Side-chain chemistry at a nanobody interface with a protein-tyrosine-phosphatase

A surface that mixes charged and nonpolar side chains poses a double problem, because a binder must cover the nonpolar patches while replacing the water it strips from the charges. Such was the largely helical site considered here, on a protein-tyrosine-phosphatase from the PVC group of bacteria. All structures and binding outcomes below were computed predictions, and none was measured in an assay.

Target sequence: MGLFNKKFTIVVACKANITRSAYLHGYMEHYLKEHLPYARKKIRILSAGVKARSGGSASQVVKHVAKVNGFNLRSHHSDPFSKKLVKQADVILLMEQWQKDALLEHFPKAKDKTFLLTEYLWHGDTKDICDIPDPTGQNTADYEEFIAVAHAEIDRIFRELGREGII

Starting nanobody (VHH): QVQLQESGGGLVQAGGSLRLSCAVSGITFSLSLMYWYRQAPGKQRELVAIILPLDRTRYADSAKGRFTISRDNTKNTVYLQMDNLKPEDTAVYYCNAWYNGGDYWGQGTQVTVSS

Co-folded model of the target and the binder:
């Protein structure tokens, strides 16, 4: 065991870092705590938005959904991408293709570690790689679909990270 | 608790078809990741197919184009349709579920493909 356990840093991001990536950030930490506690020392979760302002709170809808799912987003504060954050990331996960394109326009060296959430460690049909739409301002069903997809993709990604030996 | 029960295995001639089923209880099936694995005598267990929520699928190269994984969330059942079977498909086939960090396995069902 070395003097420091270097953590694998995952940055999850969307447009504003107040709905989708805010929820995913909290859910991933909750998942590690509740289901993969031994992996917590190996993984660091950060979040950002490609159009984010600093210091914004998570939206009220996803704060409520987090409570229903057994965690809270009270301490969440939005962040924009910075060169430092991009450099810290081992992998960057975006919700939509346009966000990936926007990030890589400013940080082209991140190309090999930037993926859509549905793309990362996905070995199936490339037709199944898709955007995760913004549920903001939509009905309950759109939020429920976002939550279902988010939970499934996080389950998949953590299992695959285990197969890769990272956790 | 969590139970996975495979069925539908058996003896079939090369070129034939079988449909495997796996009934699942004790987890939220519609949110679980479902897998089929197989293990031939003297070989390591290998992935055959994956189906995720919203019916996203993945296949091993040996199964692609011949096998189809599907699920019925109303019956908590995952299926593997196996067509154009070959003797090298002979194995015990295992249903596997991954849900919230939990890894659950069925007992397996034998598939034997005669030449």

Residues were numbered sequentially along each chain, rather than by an antibody convention. Each step mutated the parent sequence, meaning the best design up to that point, and was compared with it. Mutations always refer to the binder.

With L33M, in CDR1, the predicted hold of the binder on the target loosened sharply. The leucine had rested against target D155 and R156, whereas the methionine variant could not be placed reliably. A compact, branched side chain may have suited this spot better than a flexible one.

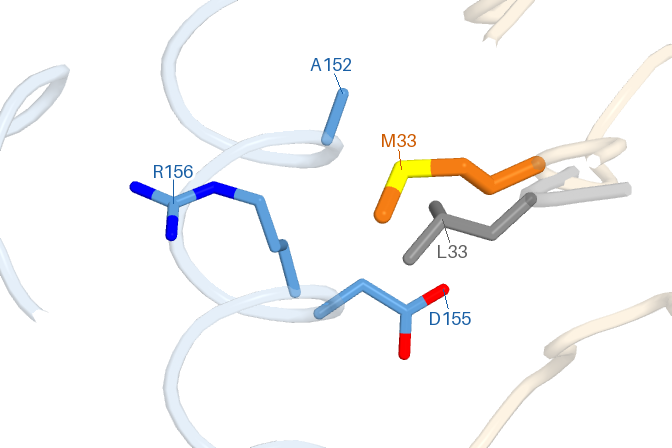
L33M near target A152, D155 and R156, with the old side chain in gray, the new one in orange and target residues in blue. Throughout, dashed lines are the polar contacts of just the one model drawn; the discussion ignores those that don't recur across predictions.

The L33M+L52I+R58Y variant was examined next, and the result was a loss of predicted binding relative to the parent sequence. Here M33 did reach target D155 and R156, so methionine could be accommodated. In CDR2, I52 kept the leucine's contact with target W122 but lost R156, and Y58 lay against target H123 and G124 as the arginine had. Binder W98 gained a hydrogen bond to target Y31. No single mutation could be blamed.

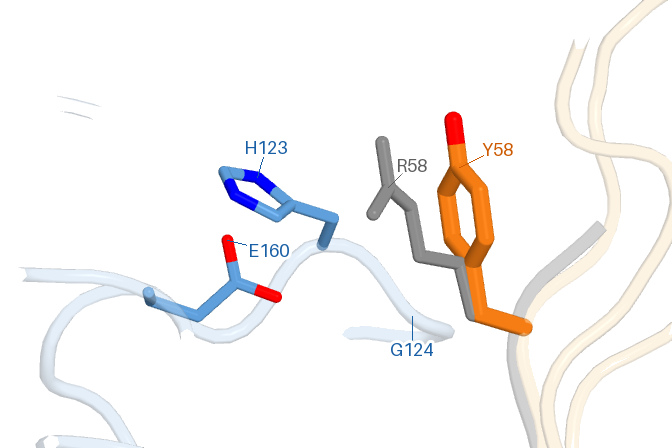
R58Y with target H123, G124 and E160.

With L33Y, predicted binding fell steeply. No dependable pose emerged to replace the leucine's packing against target D155 and R156. A rigid aromatic ring was plausibly too bulky for that space.

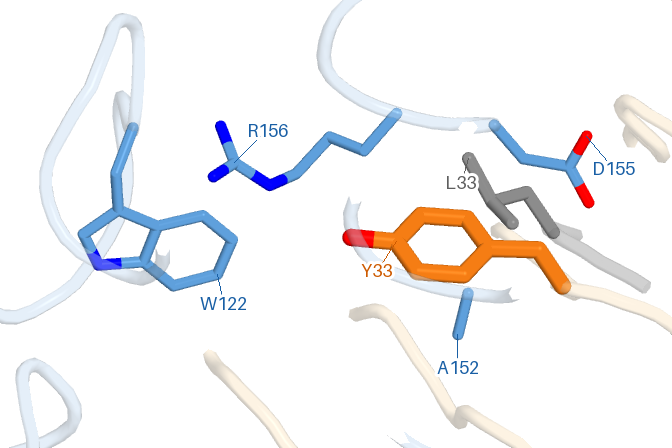
L33Y with target W122, A152, D155 and R156.

The prediction for M34L+L52M+T57N placed it above the parent sequence. Position 34 in CDR1 made no lasting contact before or after, while position 57 in CDR2 went from grazing target W122 and D128 to grazing only D128. M52 exchanged the leucine's partners, target W122 and R156, for A152 and E153, where its flexible chain could presumably follow the helix surface. Binder Y37 gained packing and a hydrogen bond with target R159, and binder P53 reached target A148, although binder N100 lost its backbone hydrogen bond to target H35. The credit could not be divided, and all three mutations were carried forward.

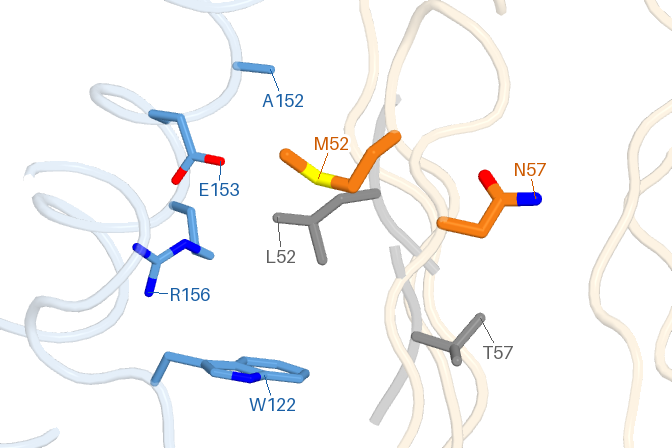
L52M and T57N with target W122, A152, E153 and R156.

Against the new parent sequence, N100G in CDR3 was predicted to make a better binder. The asparagine had leaned on target H35, which the glycine only brushed. Less contact did not itself explain a gain, but glycine may have eased the loop's turn or spared a polar group the cost of shedding water. The mutation was kept.

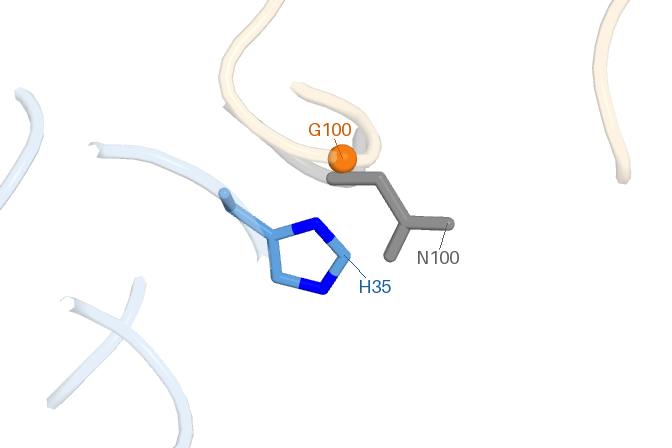
N100G beside target H35.

With M52H+R58N, the modelled hold on the target weakened greatly. In this parent sequence, binder R58 formed a salt bridge with target E153, hydrogen-bonded to the backbone of T118 and lay against W122 and D128, despite the nearby positive charge of R156. The variant gave no trustworthy pose. Short, neutral asparagine seemed unlikely to replace those interactions, but histidine might also have disturbed the packing of M52 against target A152 and E153.

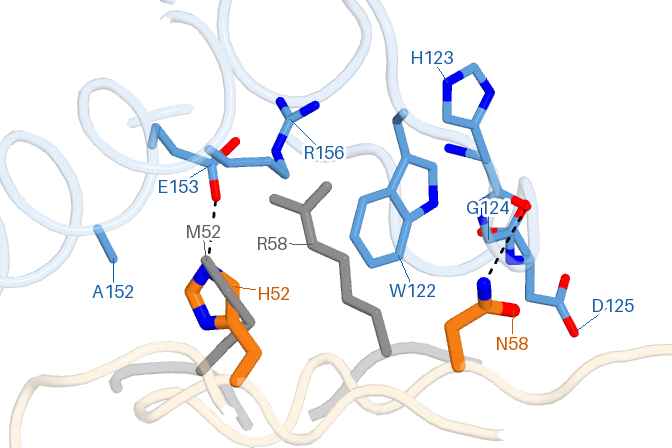
R58N and M52H with target W122, A152, E153, R156 and neighboring loop residues.

For Y35R in CDR1, the result was a large loss of predicted binding. The tyrosine had lain against target R159, and the variant found no settled position. Replacing an aromatic neighbor of that arginine with another positive charge probably introduced repulsion.

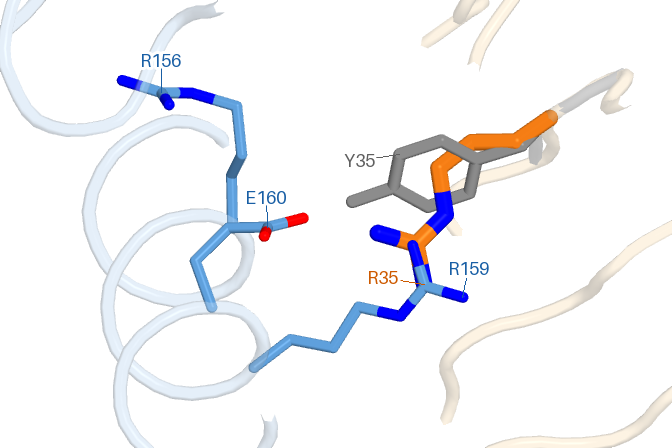
Y35R, overlaid on the parent pose, with target R156, R159 and E160.

Predicted binding dropped heavily with L33D+P53G+G100F. Binder L33 had contacted target D155 and R156, binder P53 had covered target A148 and A152, and binder G100 had skimmed target H35. With no reliable pose, the cause remained open. Aspartate could have repelled D155, glycine could have loosened CDR2 and uncovered the alanines, and phenylalanine could have crowded H35.

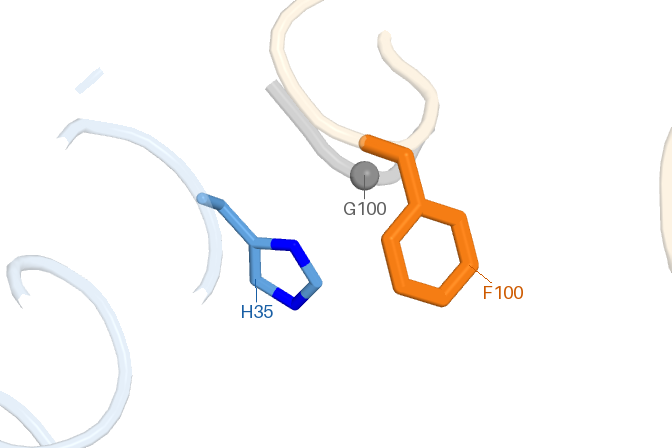
G100F, overlaid on the parent pose, beside target H35.

The computation put L31K+M52E+N57T far below the parent sequence. Binder L31 in CDR1 had made no persistent contact, and binder N57 had only grazed target D128. The variant could not be positioned with confidence. M52E was the likeliest cause, since it put a carboxylate where methionine had met target A152 and the acidic E153, but it was not tested alone.

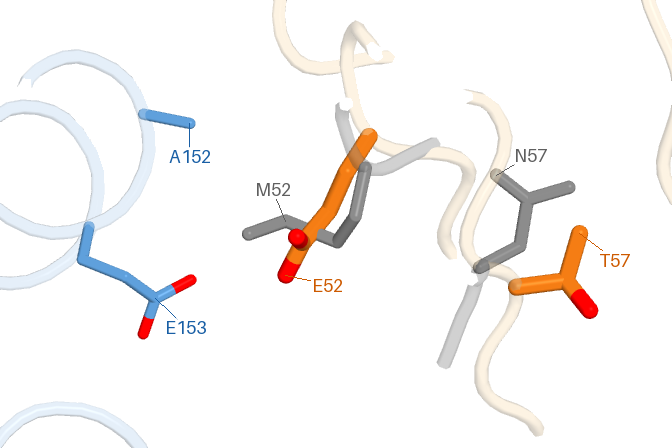
M52E and N57T with target A152 and E153.

M52Y+P53L+W98H was predicted to leave a much poorer binder. In CDR3, W98 had hydrogen-bonded to target Y31 and the backbone of D155 while covering D155 and R159, a span that the smaller histidine would struggle to match. The other two mutations enlarged side chains facing target A148, A152 and E153. No credible pose remained to distinguish lost coverage from crowding.

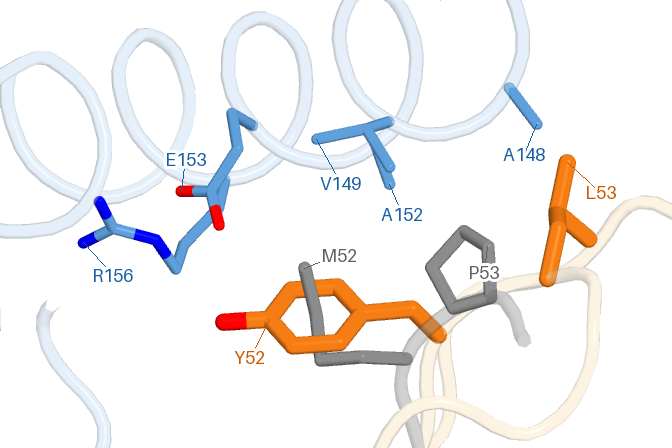
M52Y and P53L, overlaid on the parent pose, with target A148, V149, A152, E153 and R156.

With M52L, the predicted grip on the target slackened severely. The methionine's packing against target A152 and E153 gave way to an uncertain pose. Because leucine had been accommodated here in the starting design, the preference for methionine apparently depended on the other accepted mutations, perhaps through a seating that favored an unbranched chain.

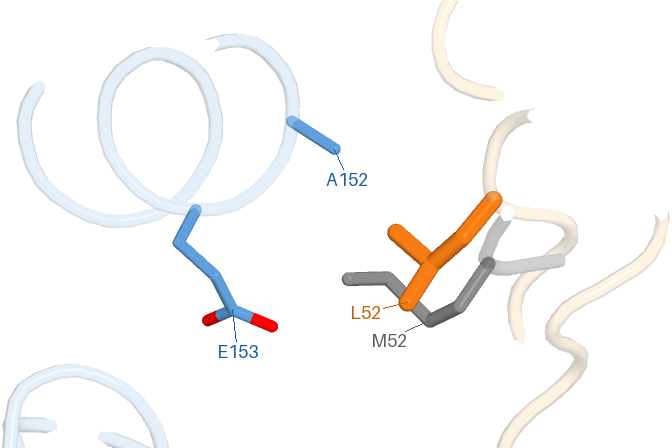
M52L with target A152 and E153.

Examination of L33P+N57L+G100S showed a large loss in computed binding, with no well-defined complex. Binder N57 and G100 had made only glancing contacts, with target D128 and H35 respectively, while L33 had sat against target D155 and R156. Proline could have removed that packing and distorted the CDR1 backbone, although the three effects were not separated.

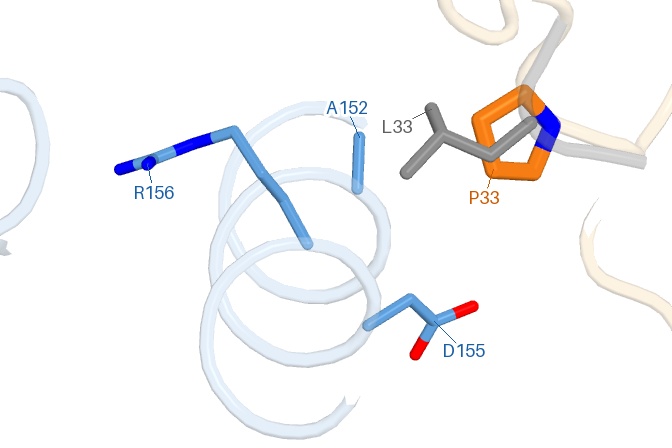
L33P, overlaid on the parent pose, with target A152, D155 and R156.

With Y59L+G101Q, predicted binding declined markedly. The pose shifted, and position 59 in CDR2 lost its backbone hydrogen bonds to target D125 and D128. In CDR3, G101 had just brushed target Y31, H35 and L36, whereas Q101 lay against target Y27 and hydrogen-bonded to H30, H35 and N69. Binder L31, Y35 and M52 also gained contacts, with target A148, D155 and W122 respectively. However, binder L47 and I50 left target W122, and binder L33 left target R156. The new contacts apparently did not repay the loss of the earlier fit.

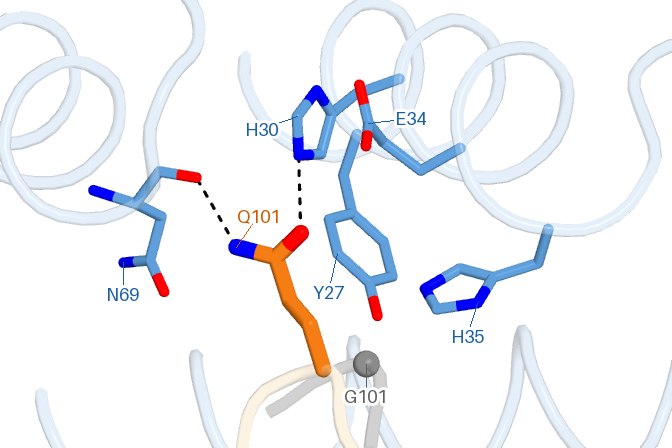
G101Q, with the old binder overlaid on the new pose, among target Y27, H30, E34, H35 and N69.

The prediction ranked L33F far beneath the parent sequence. The leucine's contacts with target D155 and R156 were again replaced by no reliable arrangement. Since phenylalanine lacks the hydroxyl of tyrosine, the ring itself seemed the likely obstacle in both variants.

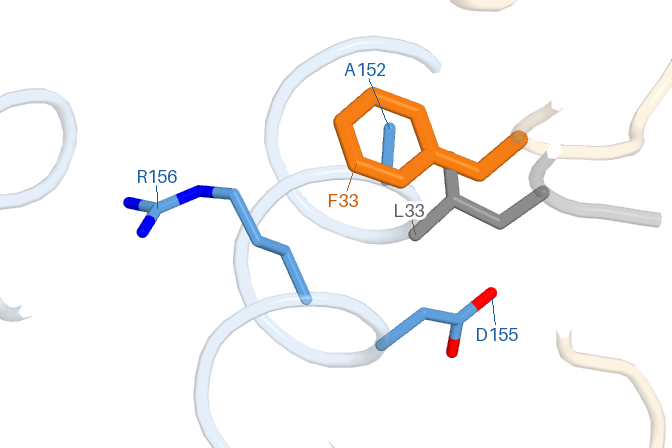
L33F with target A152, D155 and R156.

N96D+G101L+D103R, all in CDR3, was expected to give a far weaker binder. Binder N96 had hydrogen-bonded to target R159, and binder D103 had formed a salt bridge with it. The variant had no convincing pose. Aspartate at 96 might have complemented R159, but D103R reversed the charge of its existing partner, and G101L added bulk near target Y31, H35 and L36. Either could have contributed.

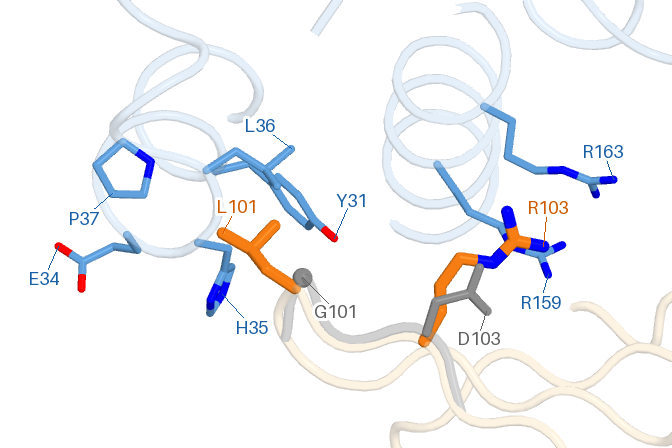
G101L and D103R, overlaid on the parent pose, with target Y31, H35, L36, R159, R163 and nearby residues.

With T28D+L31K, both in CDR1, the predicted hold on the target tightened. Neither position made a sustained target contact before or after, and binder Y59 lost its backbone hydrogen bond to target D128, so the contacts did not explain the gain. An indirect effect on loop shape was possible. Both mutations were retained.

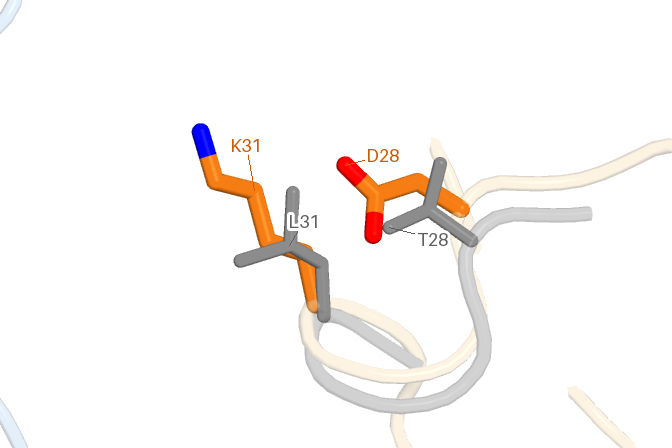
L31K and T28D, with no target residue near enough to be drawn.

The best design overall therefore carried T28D+L31K+M34L+L52M+T57N+N100G. It was predicted to bind far better than the starting nanobody, with a confidently modelled interface.

Final sequence: QVQLQESGGGLVQAGGSLRLSCAVSGIDFSKSLLYWYRQAPGKQRELVAIIMPLDRNRYADSAKGRFTISRDNTKNTVYLQMDNLKPEDTAVYYCNAWYGGGDYWGQGTQVTVSS

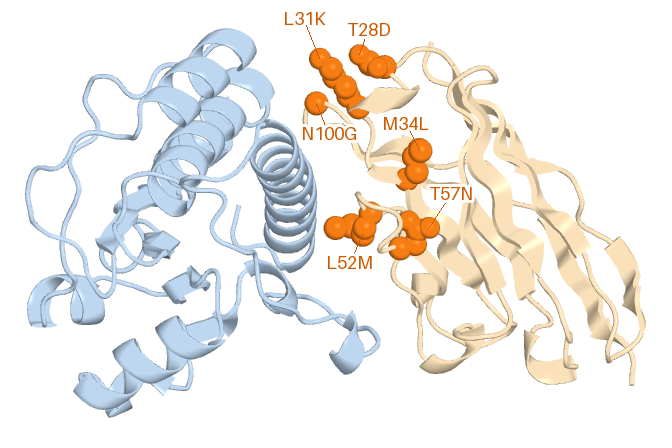
The final complex, with the target in pale blue, the binder in pale orange and side chains that differ from the start as orange spheres.

Taken together, the predictions favored aromatic and polar partners around target R159, supplied by binder Y35, Y37, N96, W98 and the acidic D103. Along the same helix they favored nonpolar side chains of moderate size, namely binder L33 against target A152, D155 and R156, and binder M52, P53 and L54 over the stretch from target E145 to E153. Target W122 was covered by binder L47, I50 and the long, basic R58, which also paired with target E153, while binder K64 paired with target D125 and D128. Near target H35, glycine was preferred to asparagine at binder position 100. Of these assignments, only positions 33, 35, 52 and 100 were probed by single mutations.

The predictions disfavored aromatic rings or methionine at 33, arginine at 35, and a return to leucine at 52 in the later background. On the weaker evidence of combined mutations, they also argued against an acid facing target E153, the removal of binder R58, W98 or D103, and larger side chains at 101.